The target is a DUF1905 domain-containing protein from Actinomycetes.

Target sequence: MSERPTYEFDAPLWRWDARKADSWVFASLPTDVADDVLEVAGGVTRGFGSVRVEVTLGGSVWRTSVFPDDEARTFVLPLKKAVRRAESVDVGDTVRLRLELVDVDLGG

Starting minibinder sequence: DDEVSKAMNKLVSLMPEFVEAFNKDRSLVDVEDVEEAIEQLKSIGSKVKGKNMKKVYKIILKVLTKLKEKLLQ

All structures and changes in binding described here are computed predictions, not measurements.

## Design 1: K58R

A change is made to helix 3 of the binder: K58R. Predicted binding stays about the same. Lys58 forms a salt bridge with the target's Glu71, and arginine, also long and positive, simply reproduces it. The starting sequence remains the best design so far.

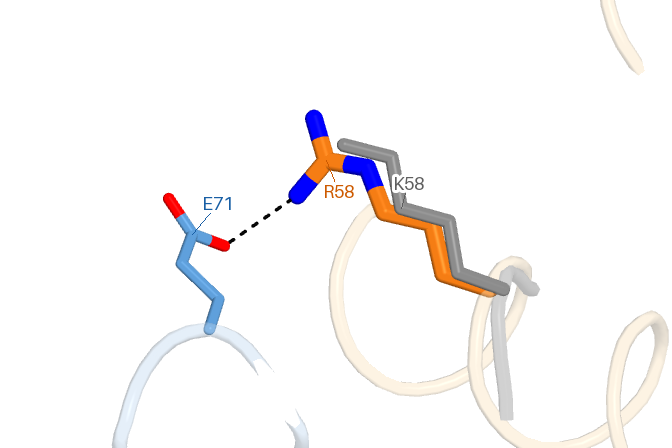
K58R beside the target's Glu71, with the old side chain in gray, the new one in orange and the target residue in blue. Each close-up shows one of several predicted models, with close polar atoms joined by dashes; a bond that most other predictions lack is treated as absent in the text.

## Design 2: N23F

With N23F in helix 1, modelled binding is essentially unaffected. Asn23 rests against the target's Arg52. Phenylalanine keeps that contact and reaches the target's Phe48, while the binder's Val19 meets the target's Phe67. The added nonpolar contact brings no clear benefit, and Asn23 stays.

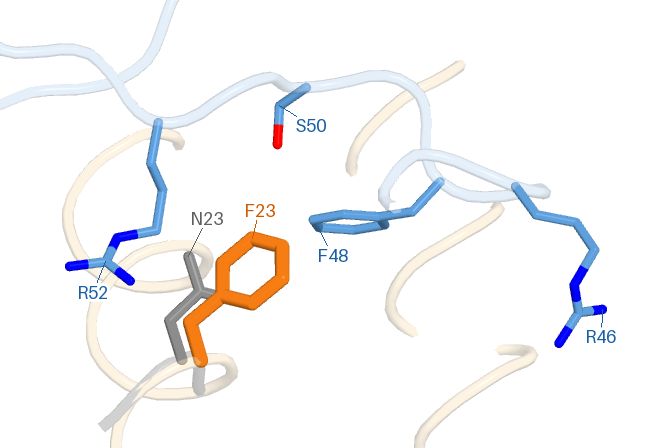
N23F with the target's Arg46, Phe48, Ser50 and Arg52.

## Design 3: N9Q

According to the structural model, N9Q in helix 1 leaves binding about where it was. Asn9 hydrogen-bonds to the target's Trp16 and to the backbone of its Asp22 and Trp24. The longer glutamine keeps the bonds to Trp16 and Asp22 and leans on Trp16, but lets go of Trp24. Gains and losses may cancel, and the change is dropped.

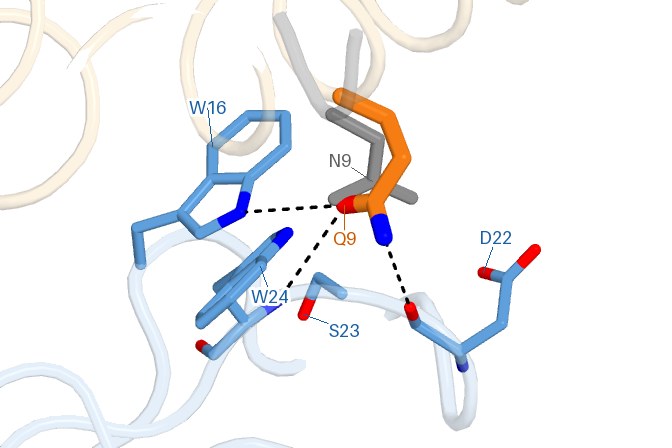
N9Q among the target's Trp16, Asp22, Ser23 and Trp24.

## Design 4: S5V

Helix 1 receives the change S5V, and the computed outcome is little difference in binding. Ser5 only grazes the target's Trp16, Lys20 and Asp22. Valine settles its nonpolar branches against Trp16 and Lys20, apparently adding too little to matter. Serine is retained.

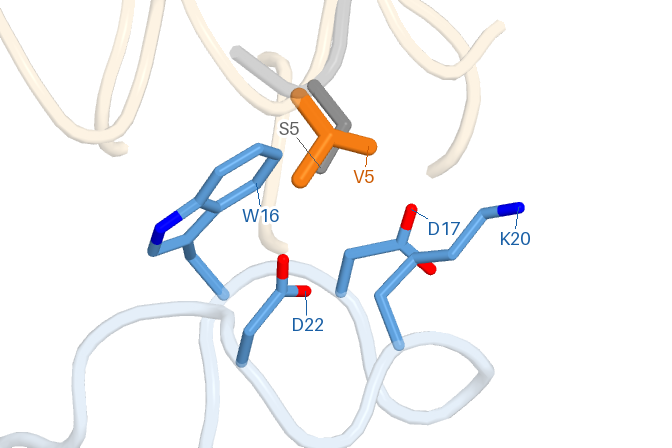
S5V near the target's Trp16, Asp17, Lys20 and Asp22.

## Design 5: D2M

In the case of D2M, predicted binding holds steady. Asp2, at the start of helix 1, forms a salt bridge with the target's Lys20, which the uncharged methionine hardly reaches. This suggests that the bridge contributes little, as is common for charge pairs exposed to water. The change is not kept.

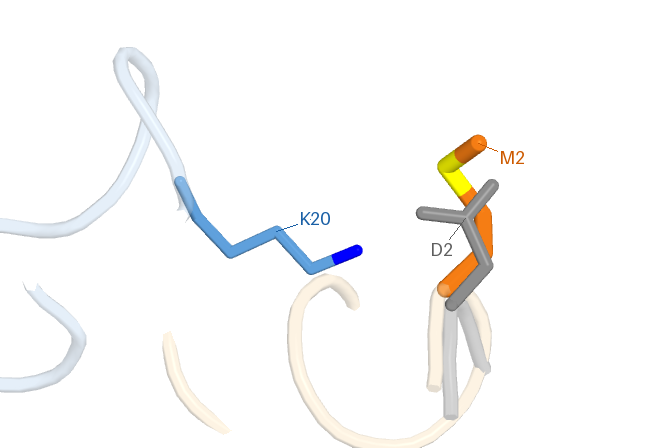
D2M beside the target's Lys20.

## Design 6: K66I

According to the model, K66I in helix 3 has no clear effect on binding. Lys66 lies against the target's Phe48, and isoleucine touches both that ring and the neighbouring Gly47. The binder's Lys70 also gains a hydrogen bond to the backbone of the target's Arg46. More contact with this loop does not seem sufficient, and the best design so far is unchanged.

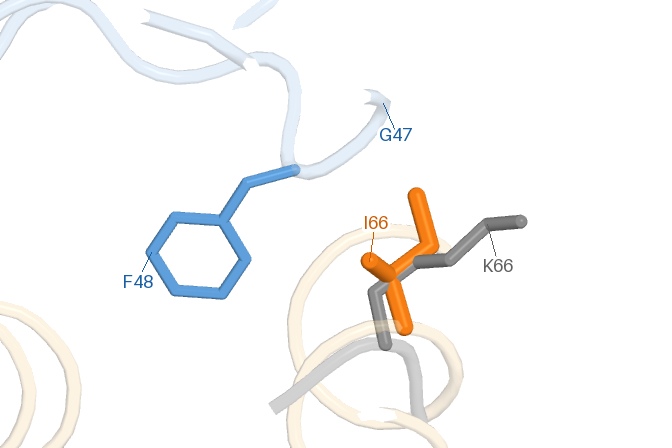
K66I with the target's Gly47 and Phe48.

## Design 7: K66G

A change is made at the same position: K66G. The predicted outcome for binding is an improvement. Glycine gives up nearly all of lysine's contact with the target's Phe48. Elsewhere, the binder's Val19 and Lys62 gain contact with the target's Phe67 and Pro68, respectively, while the binder's Asn9 loses some hydrogen bonding.

Isoleucine also removes the charge, without benefit, so the loss of bulk may be what helps, perhaps by letting the helices settle differently. K66G is carried forward.

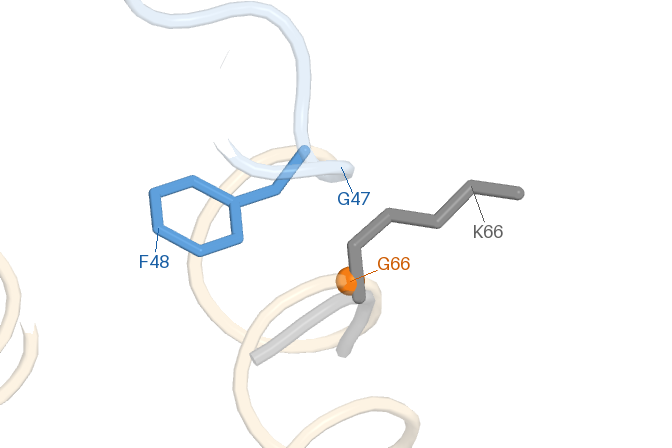
K66G with the target's Gly47 and Phe48.

## Design 8: K70E

With K70E, late in helix 3, modelled binding improves. Lys70 sits against the target's Gly47 and Phe48. Glutamate preserves those contacts and adds a hydrogen bond to the Gly47 backbone. Packing against the target's Arg46 also passes from the binder's Asn23 to its Phe22. A negative hydrogen-bond acceptor plausibly suits this arginine-bearing loop better than lysine does. The best design so far now carries K66G and K70E.

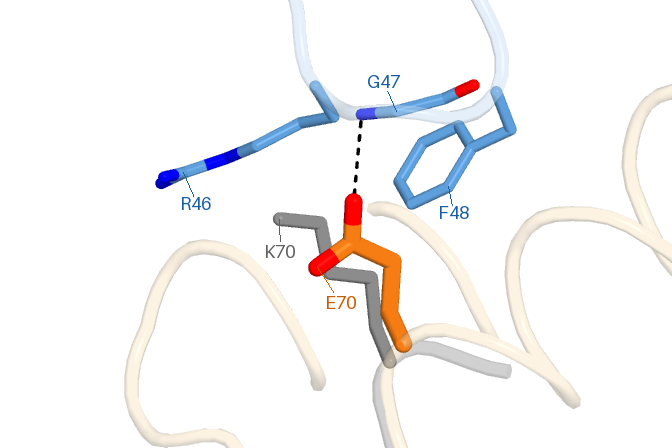
K70E beside the target's Arg46, Gly47 and Phe48.

## Design 9: M53L

According to the structural model, M53L in helix 3 decreases binding to the target. Met53 touches the target's Trp16 and Asp17, and its backbone hydrogen-bonds to that of Trp16. Leucine keeps only the packing against Trp16. Its branched shape may fit this arrangement less well than flexible methionine, which is retained.

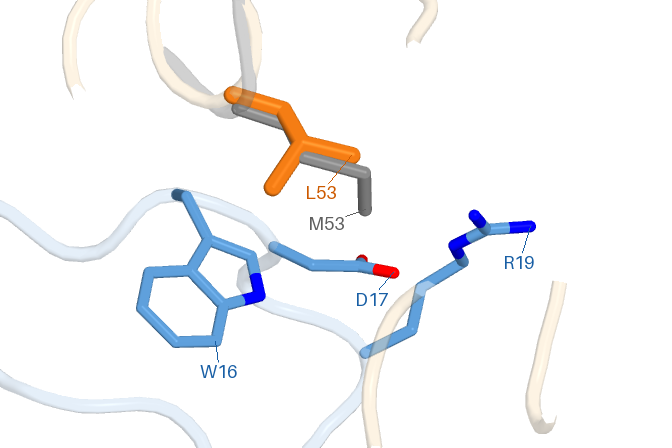
M53L near the target's Trp16, Asp17 and Arg19.

## Design 10: S5D

The change S5D is made in helix 1, and predicted binding is about the same. In the best design so far, Ser5 rests against the target's Lys20. Aspartate adds a salt bridge to that lysine and a hydrogen bond to the target's Trp16, but also sits near the target's Asp17. Repulsion between the like charges may offset the gains, and Ser5 stays.

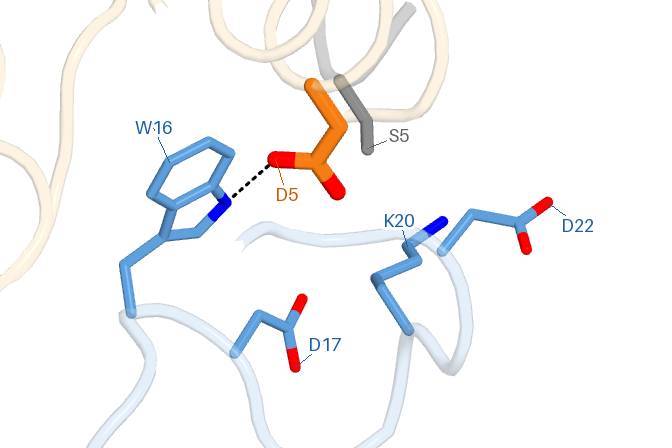
S5D among the target's Trp16, Asp17, Lys20 and Asp22.

## Design 11: N23F

When N23F is made alongside K66G and K70E, computed binding suffers. Asn23 now hydrogen-bonds to the target's Arg46 as well as touching its Arg52. Phenylalanine again contacts the target's Phe48 and Arg52, but its ring cannot supply that bond. In design 2 there is no such bond to lose, which may explain the different outcomes. The change is discarded.

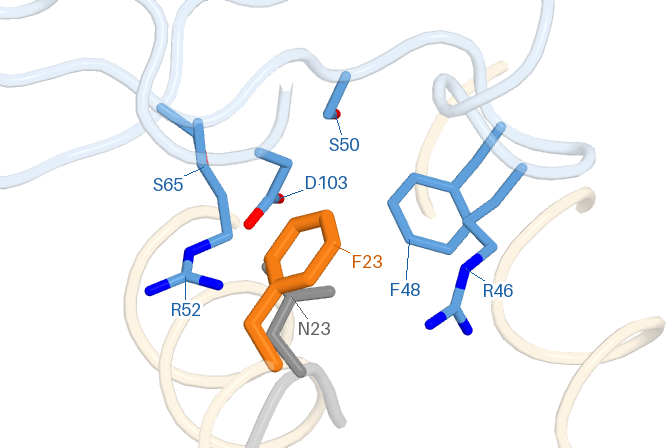
N23F with target residues including Arg46, Phe48, Arg52 and Ser65.

## Design 12: P16V

According to the model, P16V in helix 1 increases binding to the target. Pro16 contacts the target's Phe67, whereas valine spans its Phe67 and Pro78. Farther away, the binder's Ser5 and Asn9 gain hydrogen bonds to the target's Trp16 and Trp24, respectively, while its Asn52 and Met53 lose their links to the target's Arg15 and Asp17.

Valine may cover the nonpolar patch more fully, and it restores the backbone NH that proline lacks, which could relax the helix. P16V joins K66G and K70E in the best design so far.

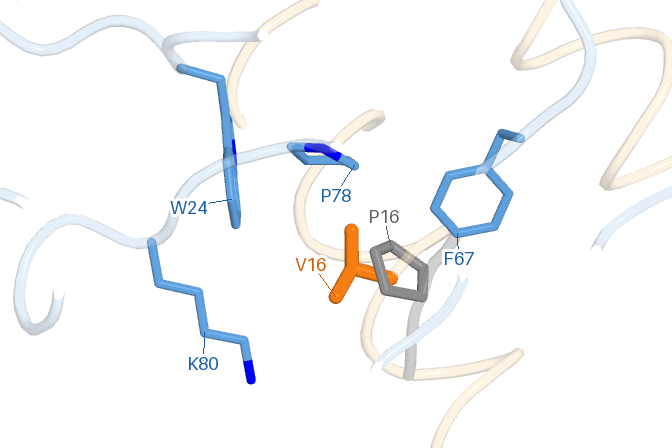
P16V with the target's Trp24, Phe67, Pro78 and Lys80.

## Design 13: M53L

The change M53L is made with Val16 in place. The expected effect on binding is negligible. Met53 now only packs against the target's Trp16, and leucine does likewise. The backbone bond and the contact with the target's Asp17 lost in design 9 are already absent, so there is probably less to lose. Methionine stays.

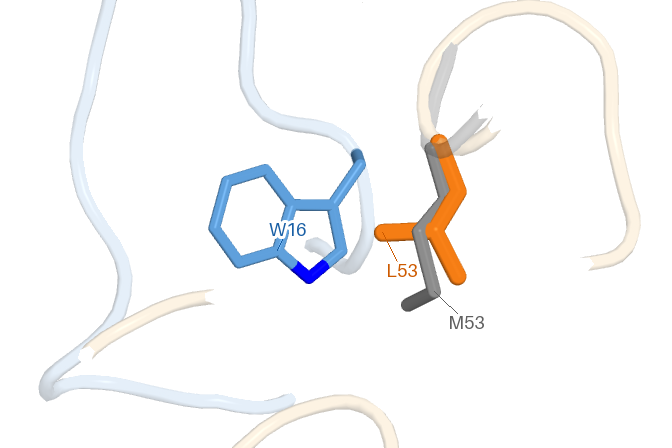
M53L beside the target's Trp16.

## Design 14: M15F

With M15F in helix 1, predicted binding weakens. Both side chains lie against the target's Phe67, but nearby contacts rearrange: the binder's Val12 leaves the target's Trp16, and the binder's Ser5 and Asn9 switch hydrogen-bond partners. The rigid ring may nudge the helix out of a better fit. Met15 is retained.

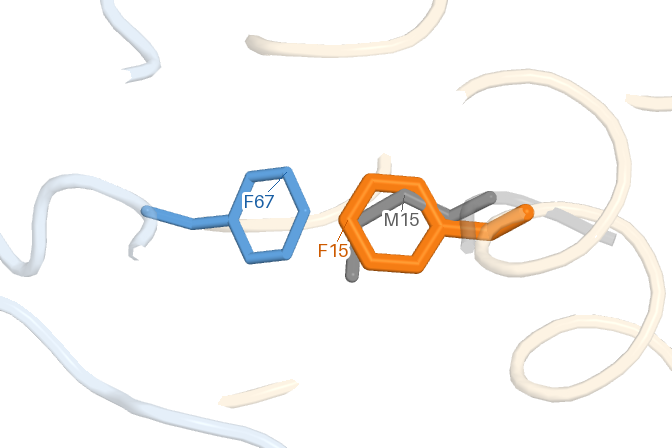
M15F beside the target's Phe67.

## Design 15: K58H

According to the structural model, K58H in helix 3 leaves binding largely unaffected. Lys58 touches and pairs with the target's Glu71, while histidine makes no lasting contact with the target. Together with K58R, this suggests that the salt bridge is dispensable. The change is not adopted.

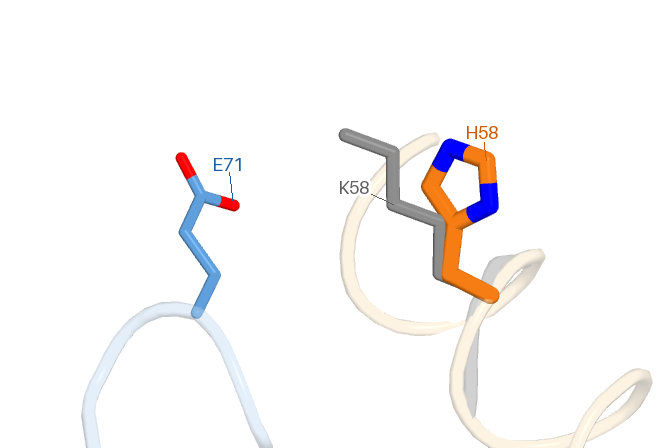
K58H with the target's Glu71.

## Design 16: E20M

Helix 1 takes the change E20M, with no clear shift in computed binding. Glu20 forms a salt bridge with the target's Lys80. Methionine gives that up and merely brushes the target's Arg63. This charge pair also appears to matter little, and Glu20 stays.

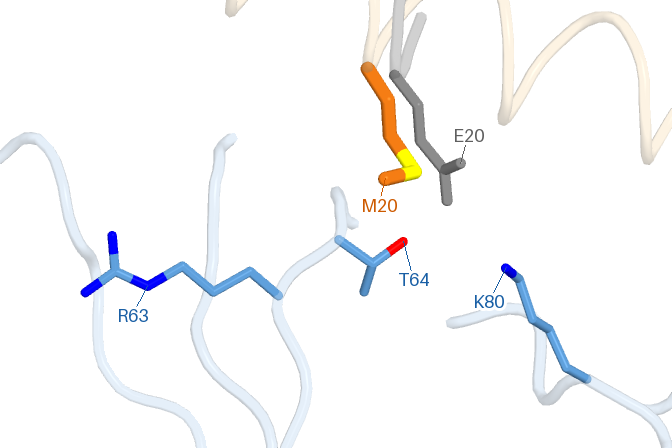
E20M near the target's Arg63, Thr64 and Lys80.

## Design 17: N9M

As for N9M in helix 1, modelled binding scarcely moves. The Asn9 side chain hydrogen-bonds to the target's backbone at Asp22 and Trp24. Methionine cannot do this, but lies along the target's Trp16, Asp22, Ser23 and Trp24 and keeps the bond from its own backbone to Trp24. Broader packing may make up for the lost bonds. Asparagine is retained.

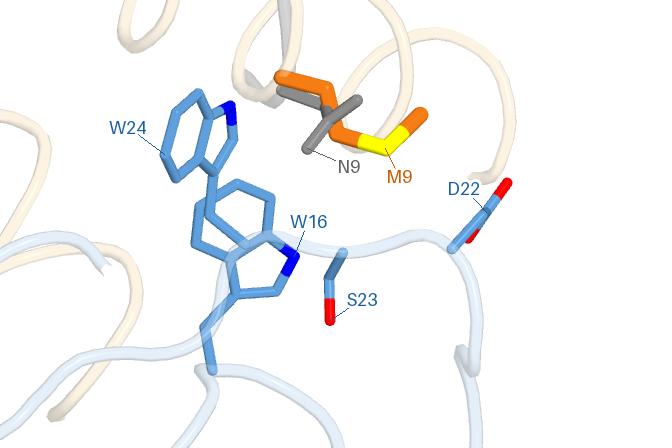
N9M among the target's Trp16, Asp22, Ser23 and Trp24.

## Design 18: L67F

According to the model, L67F in helix 3 reduces binding to the target. Leucine and phenylalanine both rest against the target's Phe48, so the contacts do not explain the decline. The larger ring may simply fit less comfortably. The binder keeps Leu67.

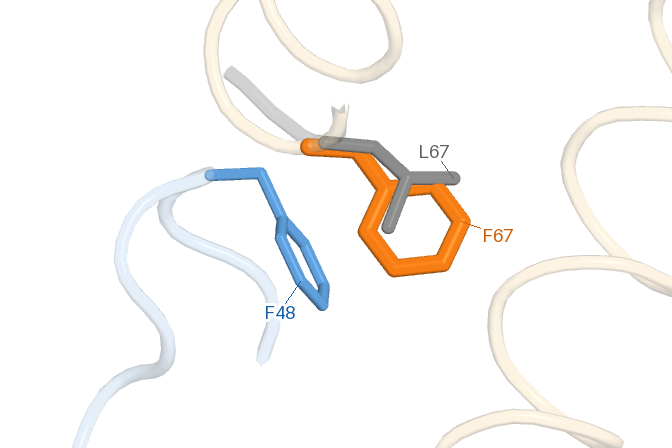
L67F beside the target's Phe48.

## Design 19: N9R

A change is made to helix 1: N9R. Predicted binding is about the same. Like asparagine, arginine hydrogen-bonds to the backbone of the target's Asp22. It loses the bond to the target's Trp24 backbone, but packs against that residue and still bonds to it through its own backbone. The position seems tolerant, and Asn9 stays.

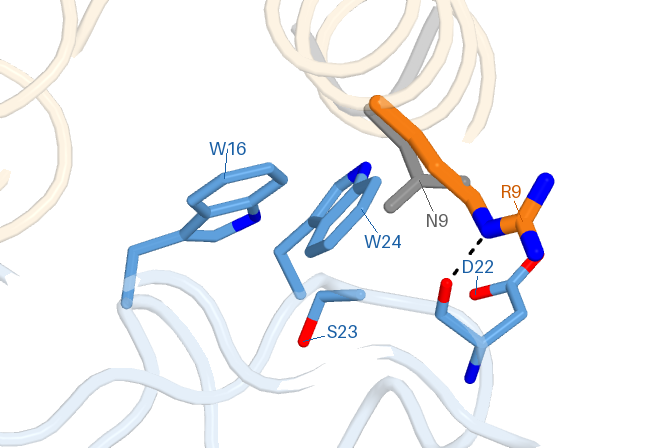
N9R among the target's Trp16, Asp22, Ser23 and Trp24.

## The resulting binder

The best design overall is design 12, which carries P16V, K66G and K70E. It is predicted to bind far better than the starting sequence, and its interface is modelled with confidence.

Final sequence: DDEVSKAMNKLVSLMVEFVEAFNKDRSLVDVEDVEEAIEQLKSIGSKVKGKNMKKVYKIILKVLTGLKEELLQ

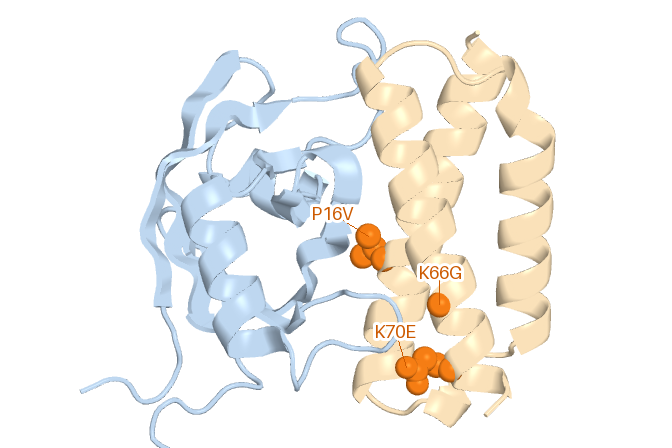
The whole final complex, with the target in pale blue, the binder in pale orange and the side chains changed by P16V, K66G and K70E as orange spheres.

## What this target wants

The predictions favor small to medium nonpolar side chains on helices 1 and 3, laid across the target's aromatic residues. The binder's Met8, Val12, Met53 and Val56 cover the target's cluster of Trp14, Trp16, Trp24 and Phe26. Its Met15, Val16, Val19 and Val63 surround the target's Phe67, and its Val19, Phe22 and Leu67 meet the target's Phe48. Many of these positions are never varied, so their roles are inferred from contacts. Valine is favored over proline at binder position 16, while phenylalanine is best avoided at 15 and 67.

Beside the target's loop from Arg46 to Phe48, the predictions favor glycine at binder position 66, glutamate at 70 and, with those in place, a hydrogen-bonding asparagine over phenylalanine at 23. Methionine is the safer choice at 53, where leucine is neutral or harmful depending on the rest of the binder.

Binder positions 5 and 9 accept both polar and nonpolar side chains, and the salt bridges from 2, 20 and 58 can each be lost at little predicted cost. Overall, the predictions favor a good fit around the target's Phe48 and Phe67 over simply adding bulk or contacts.